# Swapping side chains on a nanobody against an NTF2 family protein

The target is a nuclear transport factor 2 family protein from Azospirillum.

Target sequence: MTLPSPVLAYIDADGRNDGVALIDAFAPDAAVKDEGRTHVGQKAIGAWWRAAKAKYQHVIEPLESTEDGRTTRVLVNVTGQFPGTPARMVFAFRVEDSRIAGLEITP

Starting nanobody, numbered sequentially rather than by an antibody scheme: QVQLVESGGALVQPGGSLRLSCAASGFTVGRYSMRWYRQAPGKEREWVAGIRGYTGTTKYEDSVKGRFTISRDDARNTVYLQMNSLKPEDTAVYYCAKESFSFSGGFSVYWGQGTQVTVSS

Predicted complex (target, then binder):
């Protein structure tokens, strides 16, 4: 599986629980969309990620990826402190200028 | 709109077989963990079987292992429960459930209305 550099940086930072590195993978004005909620900018994205880690202590494992233009869709196994764990989700990363410009997470 | 409609419940003699169906709409069954639960009169709802999204990995409650089989038909967007060697203690309303998780929304379960299975001589 071959992933763009900022997508690898996101996955690696998440696995190391490194919020500074995770935020740095995003463009300053990037957005994360998660079940109808949108988090805009590095500060909001960091807050979203830290809250999720605190609540679920989740671990992500990339399984497969496909690319379509600037979008990389990664099928992810998410294990964490929630009743239905693990969950399978799609992380759709939009990459611009070697940074994540957008991330949409769907089942 | 997420909708789950169970069918196939009936009165059957001990040792008999039934196949329950759960027709889903508003989502794709293959992308989610789908489960069967049952609730006998005067008891709490209990988990019976599950099939995991994508992989199709199955798990069963101990008392039904070897007798019940959960399966999924992606083309029909339907989940099944094949119940063999039925016993009076299997008598219950059987519910199909969709489990969902998101980082913002947390864990939730969507339920069908249930279908009655009665095992008696």
């Amino acid at each position: 599986m071959t992933l763009p550099s900022p997508v690898l940086a996101y996955i690696d930072a998440d696995g190391r629980n490194d919020g500074v590195a995770l935020i740095d993978a995003f463009a300053p004005d990037a957005a994360v969309k998660d079940e109808g909620r949108t988090h805009v900018g590095q500060k909001a994205i960091g807050a979203w990620w830290r809250a999720a880690k605190a609540k679920y202590q989740h671990v992500i494992e990339p399984l497969e990826s496909t690319e379509d233009g600037r979008t990389t869709r990664v099928l992810v196994n998410v294990t964490g402190q929630f009743p239905g764990t693990p969950a399978r989700m799609v992380f759709a990363f939009r990459v611009e200028d070697s940074r994540i410009a957008g991330l949409e997470i769907t089942p | 709109q997420v909708q789950l409609v169970e069918s196939g419940g009936a009165l059957v003699q001990p040792g008999g077989s039934l196949r329950l169906s759960c027709a889903a709409s508003g989502f794709t069954v293959g992308r989610y963990s789908m489960r069967w639960y049952r609730q006998a009169p005067g008891k709490e709802r209990e988990w019976v079987a599950g099939i995991r999204g994508y992989t199709g990995t199955t798990k069963y409650e101990d008392s039904v292992k070897g007798r019940f089989t959960i399966s999924r038909d992606d083309a029909r967007n339907t989940v099944y429960l094949q119940m063999n060697s039925l016993k009076p203690e299997d008598t219950a309303v059987y519910y199909c459930a969709k489990e969902s998780f998101s980082f913002s929304g947390g864990f939730s379960v969507y339920w069908g209305q249930g279908t009655q299975v009665t095992v008696s001589s």

Every structure and binding change here is a computational prediction, not an experimental observation.

## Step 1

In the binder, F101 rests against target Y56, F82, A87 and M89, S104 hydrogen-bonds to target D34, and F107 lies on target P83 and G84. Are the swaps F101V, S104K and F107V together a gain or a loss?

A large predicted loss, so the starting design remains the incumbent. The variant has no reliable pose. Removing two aromatic rings probably costs packing, but no single swap can be blamed.

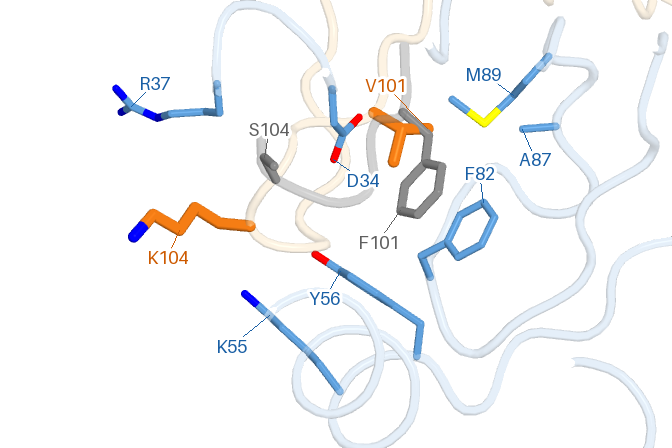
F101V and S104K are overlaid on the earlier pose near target D34, R37, Y56 and F82, with old side chains gray, new ones orange and target residues blue. Here and below, any dashes link polar atoms that lie close in one sampled model; a bond that most other predictions lack is treated as absent in the text.

## Step 2

Binder T57, in CDR2, has no lasting contact with the target. Does T57D improve on the incumbent?

No, predicted binding is on a par, and the swap is dropped. The aspartate finds no steady partner either, which likely explains the tie.

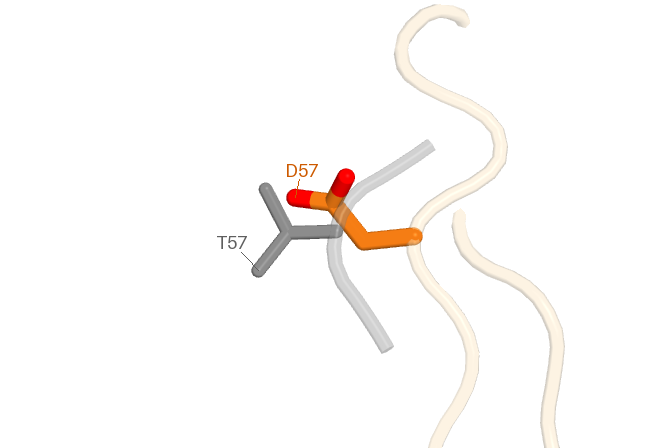
T57D is shown with no target residue near enough to draw.

## Step 3

Binder R31 hydrogen-bonds to the backbone of target P107, F101 sits by target Y56 and F82, and S102 hydrogen-bonds to target E35. True or false: R31Y, F101V and S102G together outperform the incumbent.

False, they are predicted to do far worse. No dependable pose emerges. F101V is a suspect because it also appears in step 1, though neither step isolates it.

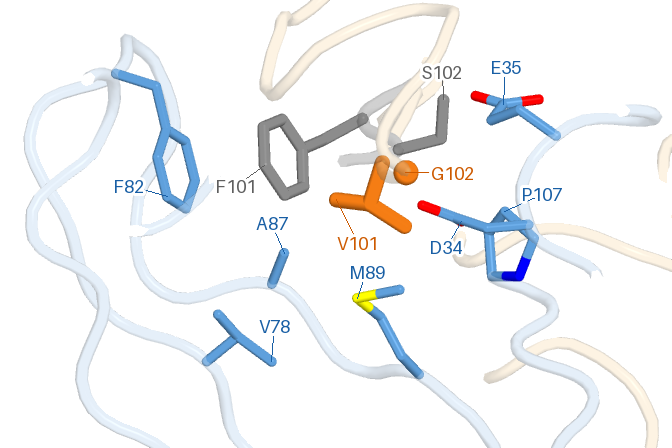
F101V and S102G appear with target E35, F82, A87 and M89.

## Step 4

Binder S33 has no steady contact, G105 grazes target E35, and F107 covers target P83 and G84. Do S33N, G105F and F107Y amount to a gain or a loss?

Neither: the prediction is a wash, and none is kept. N33 hydrogen-bonds to the backbone of target G84, F105 meets target E35 and R37, and Y107 stays on target P83. Binder S102 loses its hydrogen bond to target E35, so gains and losses may cancel.

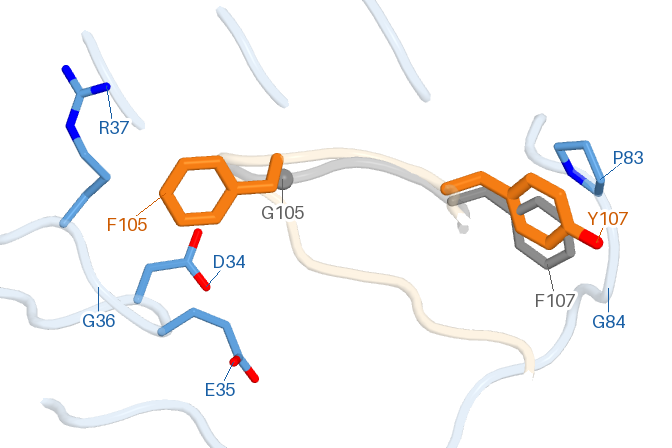
G105F and F107Y appear with target E35, R37, P83 and G84.

## Step 5

Binder R52 leans on target P86 and hydrogen-bonds to its backbone. Does R52L improve binding?

No, modelled binding is about level, and arginine stays. Leucine only skims target P86 and R88. In possible compensation, binder Y54 reaches target V90 and binder T55 hydrogen-bonds to target R88.

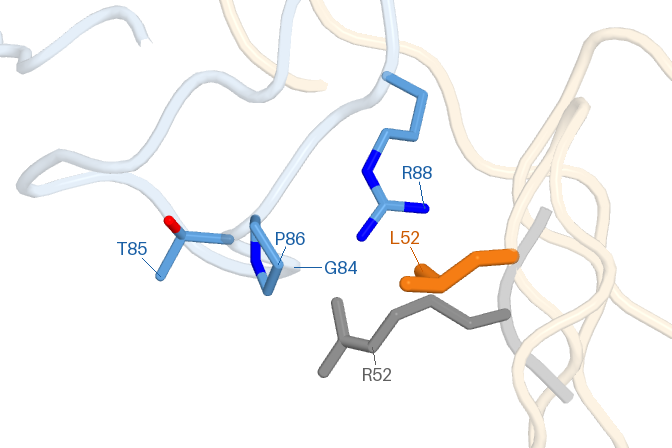
R52L appears with target P86 and R88.

## Step 6

Binder R52 holds target P86, T57 has no steady partner, and F107 covers target P83 and G84. True or false: R52W, T57D and F107Y together beat the incumbent.

True, by a wide predicted margin, and all three carry forward. W52 keeps the hydrogen bond to the target P86 backbone and lies against target P86 and R88. D57 forms a salt bridge with target R88, Y107 retains the old ring's contacts, and the binder's Y54 and T55 contacts from step 5 return.

Since T57D alone is neutral, removing the binder's positive R52 may be what lets target R88 approach the aspartate. The credit still belongs to the combination.

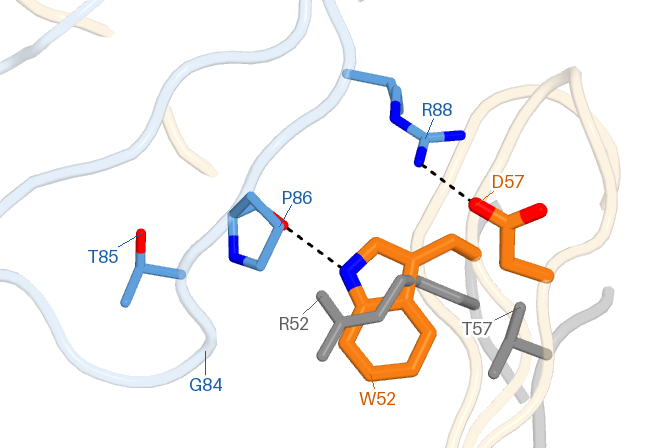
R52W and T57D appear with target P86 and R88.

## Step 7

Binder S33, in CDR1, now brushes target P86. Is S33V a gain or a loss?

A large computed loss. Valine contacts target G84, and binder S104 adds contacts with target D34 and H39. However, CDR2 loses its salt bridge and T55 hydrogen bond to target R88, along with its packing on target V90. Valine branches close to the backbone and may nudge the binder out of position.

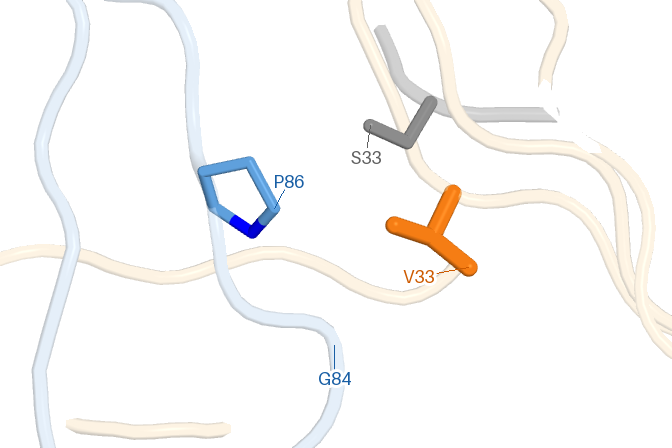
S33V appears with target G84 and P86.

## Step 8

Binder S104, in CDR3, hydrogen-bonds to target D34 through both backbone and side chain. Does S104H improve on the incumbent?

No, predicted binding declines. Histidine keeps the backbone bond, but its side chain hydrogen-bonds to target R37 and rests against it. That apparently cannot replace a small hydroxyl paired with the carboxylate.

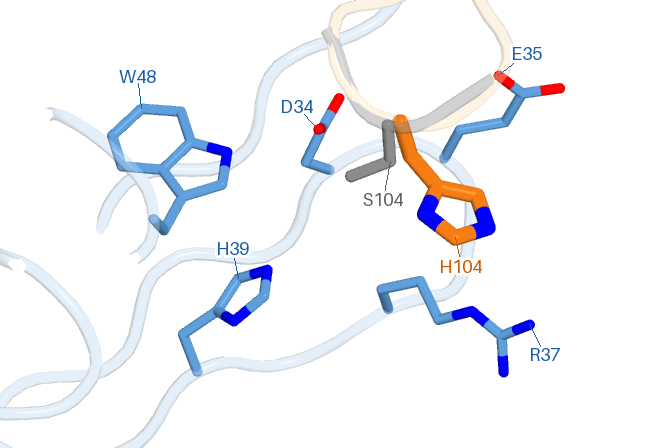
S104H appears with target D34 and R37.

## Step 9

Binder S104 still has its hydroxyl on target D34. True or false: S104F outperforms the incumbent.

False, it is expected to underperform. The backbone bond survives and the ring lies against target E35 and R37. As with histidine, the missing side-chain bond to target D34 is the likely cost.

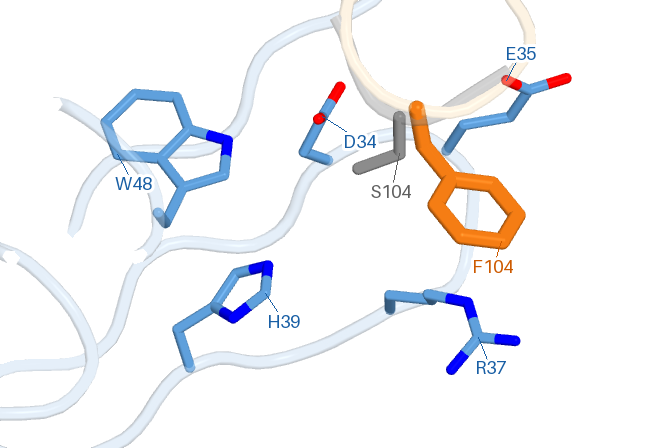
S104F appears with target D34, E35 and R37.

## Step 10

Binder T55 hydrogen-bonds to target R88. Is T55S a gain or a loss?

A predicted loss. Serine makes the same bond, so the contacts do not explain it. Threonine's methyl group may help orient the hydroxyl.

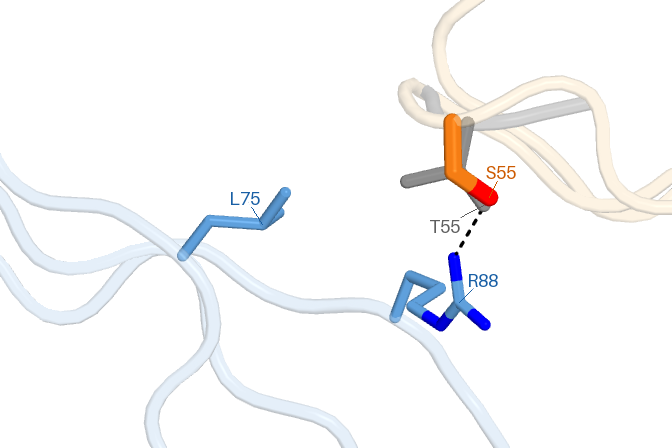
T55S appears with target L75 and R88.

## Step 11

Binder S102 touches target E35 and hydrogen-bonds to it. Does S102R improve binding?

No, computed binding weakens. Arginine still touches the glutamate, but loses the hydrogen bond and forms no salt bridge. It is probably too long to place its charge usefully.

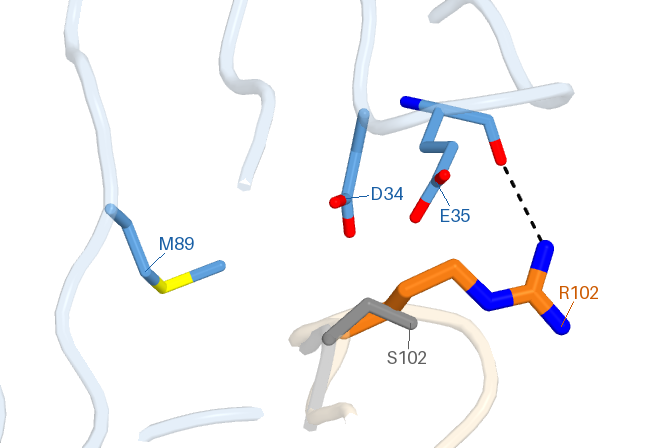
S102R appears with target D34, E35 and M89.

## Step 12

Binder Y107 lies over target P83 and G84. True or false: Y107I beats the incumbent.

False, it is predicted to do worse. Isoleucine contacts target F82 and P83 instead. A flat ring may suit this proline-glycine stretch better than a branched chain does.

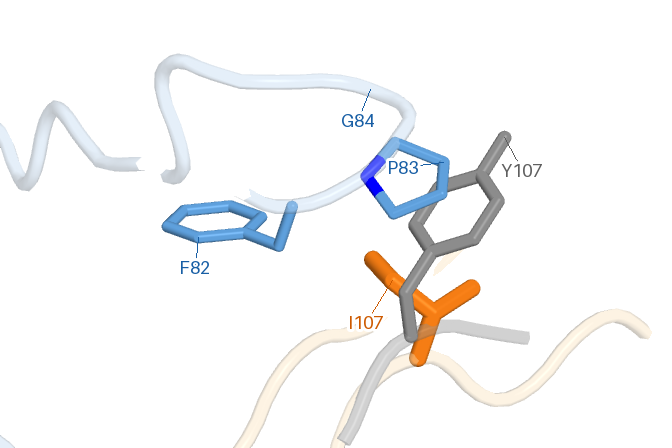
Y107I appears with target F82, P83 and G84.

## Step 13

Binder F103 nestles among target W48, A52, H58, V78, M89, F91 and I105. Is F103R a gain or a loss?

A large predicted loss. No trustworthy pose remains, probably because this mostly hydrophobic pocket cannot repay the cost of stripping water from a charged group.

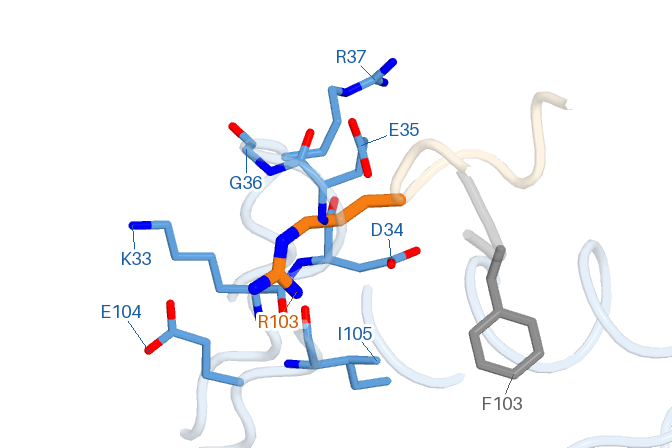
F103R is overlaid on the earlier pose near target D34, E35 and I105.

## Step 14

Binder S33 makes only glancing contact with target P86. Does S33L improve on the incumbent?

Yes, predicted binding improves, and the swap is kept. Leucine settles on target G84, which binder Y107 gives up. Valine reaches the same glycine in step 7, so that contact alone is no explanation. Leucine branches farther out, perhaps letting it fill the space without disturbing CDR2.

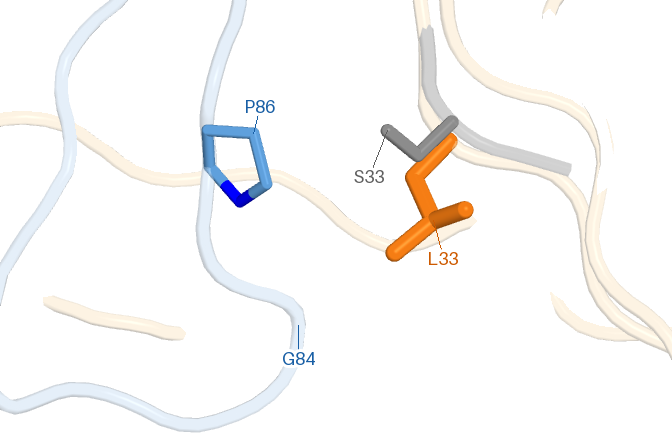
S33L appears with target G84 and P86.

## Step 15

Binder F101 spans target Y56, F82, A87 and M89. True or false: F101I outperforms the incumbent.

False, modelled binding is far worse. Isoleucine keeps target Y56 and F82 but misses A87 and M89. Elsewhere the binder gains contacts with target G84 and D34, while its G53 loses a backbone hydrogen bond to target R88. This patch seems to need the ring's full reach, consistent with both F101V variants.

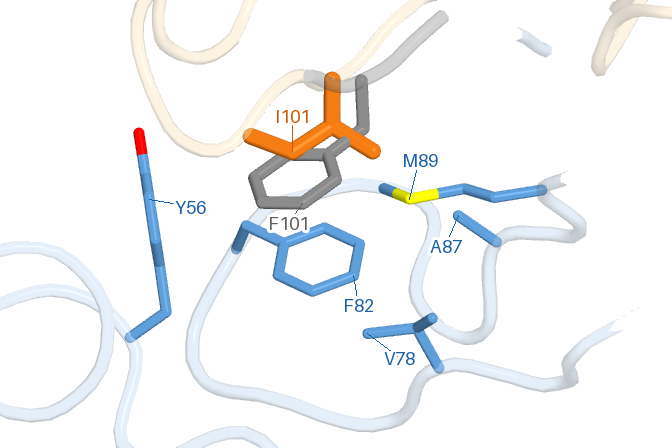
F101I appears with target Y56, F82, A87 and M89.

## Step 16

Binder Y107 now rests on target P83 alone. Is Y107F a gain or a loss?

A computed loss, so tyrosine stays. Phenylalanine touches both target P83 and G84, leaving the decline unexplained by contacts. The hydroxyl may suit a partly exposed position.

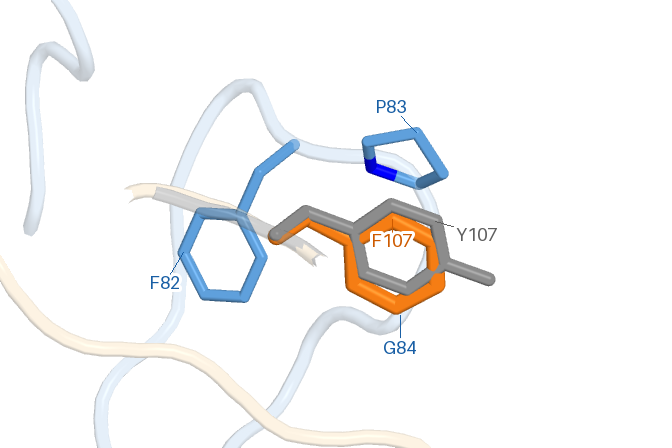
Y107F appears with target F82, P83 and G84.

## Step 17

Binder G53 makes a backbone hydrogen bond to target R88. Does G53S improve on the incumbent?

Yes, predicted binding improves, and the swap is kept. Serine only grazes target R88, but binder W52 gains a hydrogen bond to the backbone of target G84. Replacing a flexible glycine may steady CDR2 in a useful shape.

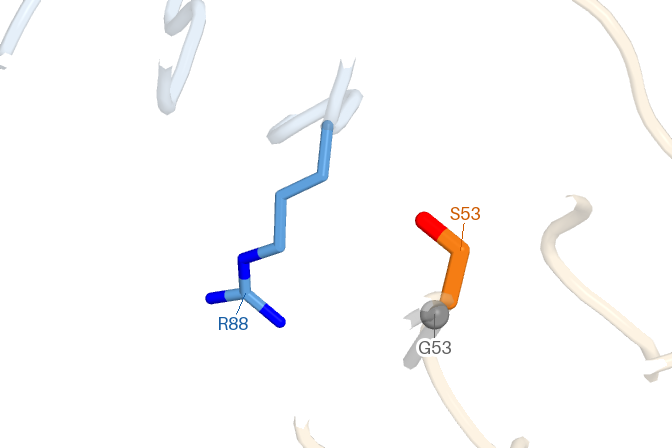
G53S appears with target R88.

## What the target wants

The best design carries S33L, R52W, G53S, T57D and F107Y. It is predicted to bind far better than the start, with a confidently modelled interface.

Final sequence: QVQLVESGGALVQPGGSLRLSCAASGFTVGRYLMRWYRQAPGKEREWVAGIWSYTGDTKYEDSVKGRFTISRDDARNTVYLQMNSLKPEDTAVYYCAKESFSFSGGYSVYWGQGTQVTVSS

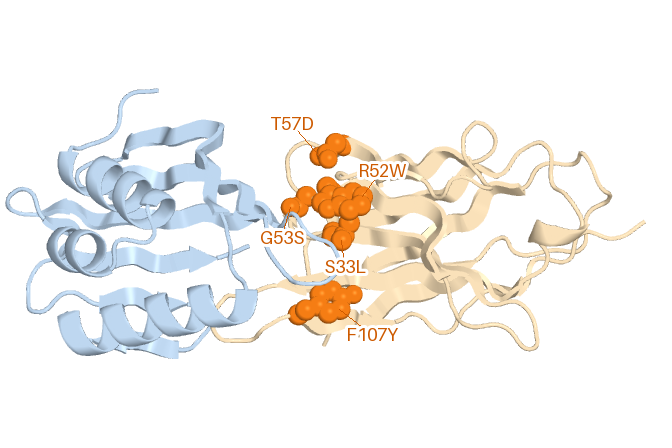
The final complex shows the target in pale blue and the binder in pale orange, with changed side chains as orange spheres.

In the binder's CDR3, the predictions favor phenylalanine at 101, against target Y56, F82, A87 and M89, and at 103, in the pocket lined by target W48 and F91. They prefer serines at 102 and 104 for target E35 and D34, and tyrosine at 107 over target P83.

In CDR2, they favor W52 along target G84 to P86, serine at 53, and T55 and D57 as polar partners for target R88. In CDR1, leucine at 33 suits target G84. Binder R31, Y32 and Y54 all contact target P107, though none is tested alone.

The predictions argue against a positive charge at binder position 103, aliphatic replacements for the rings at 101 and 107, bulky residues at 102 and 104, valine at 33, and trimming T55 to serine.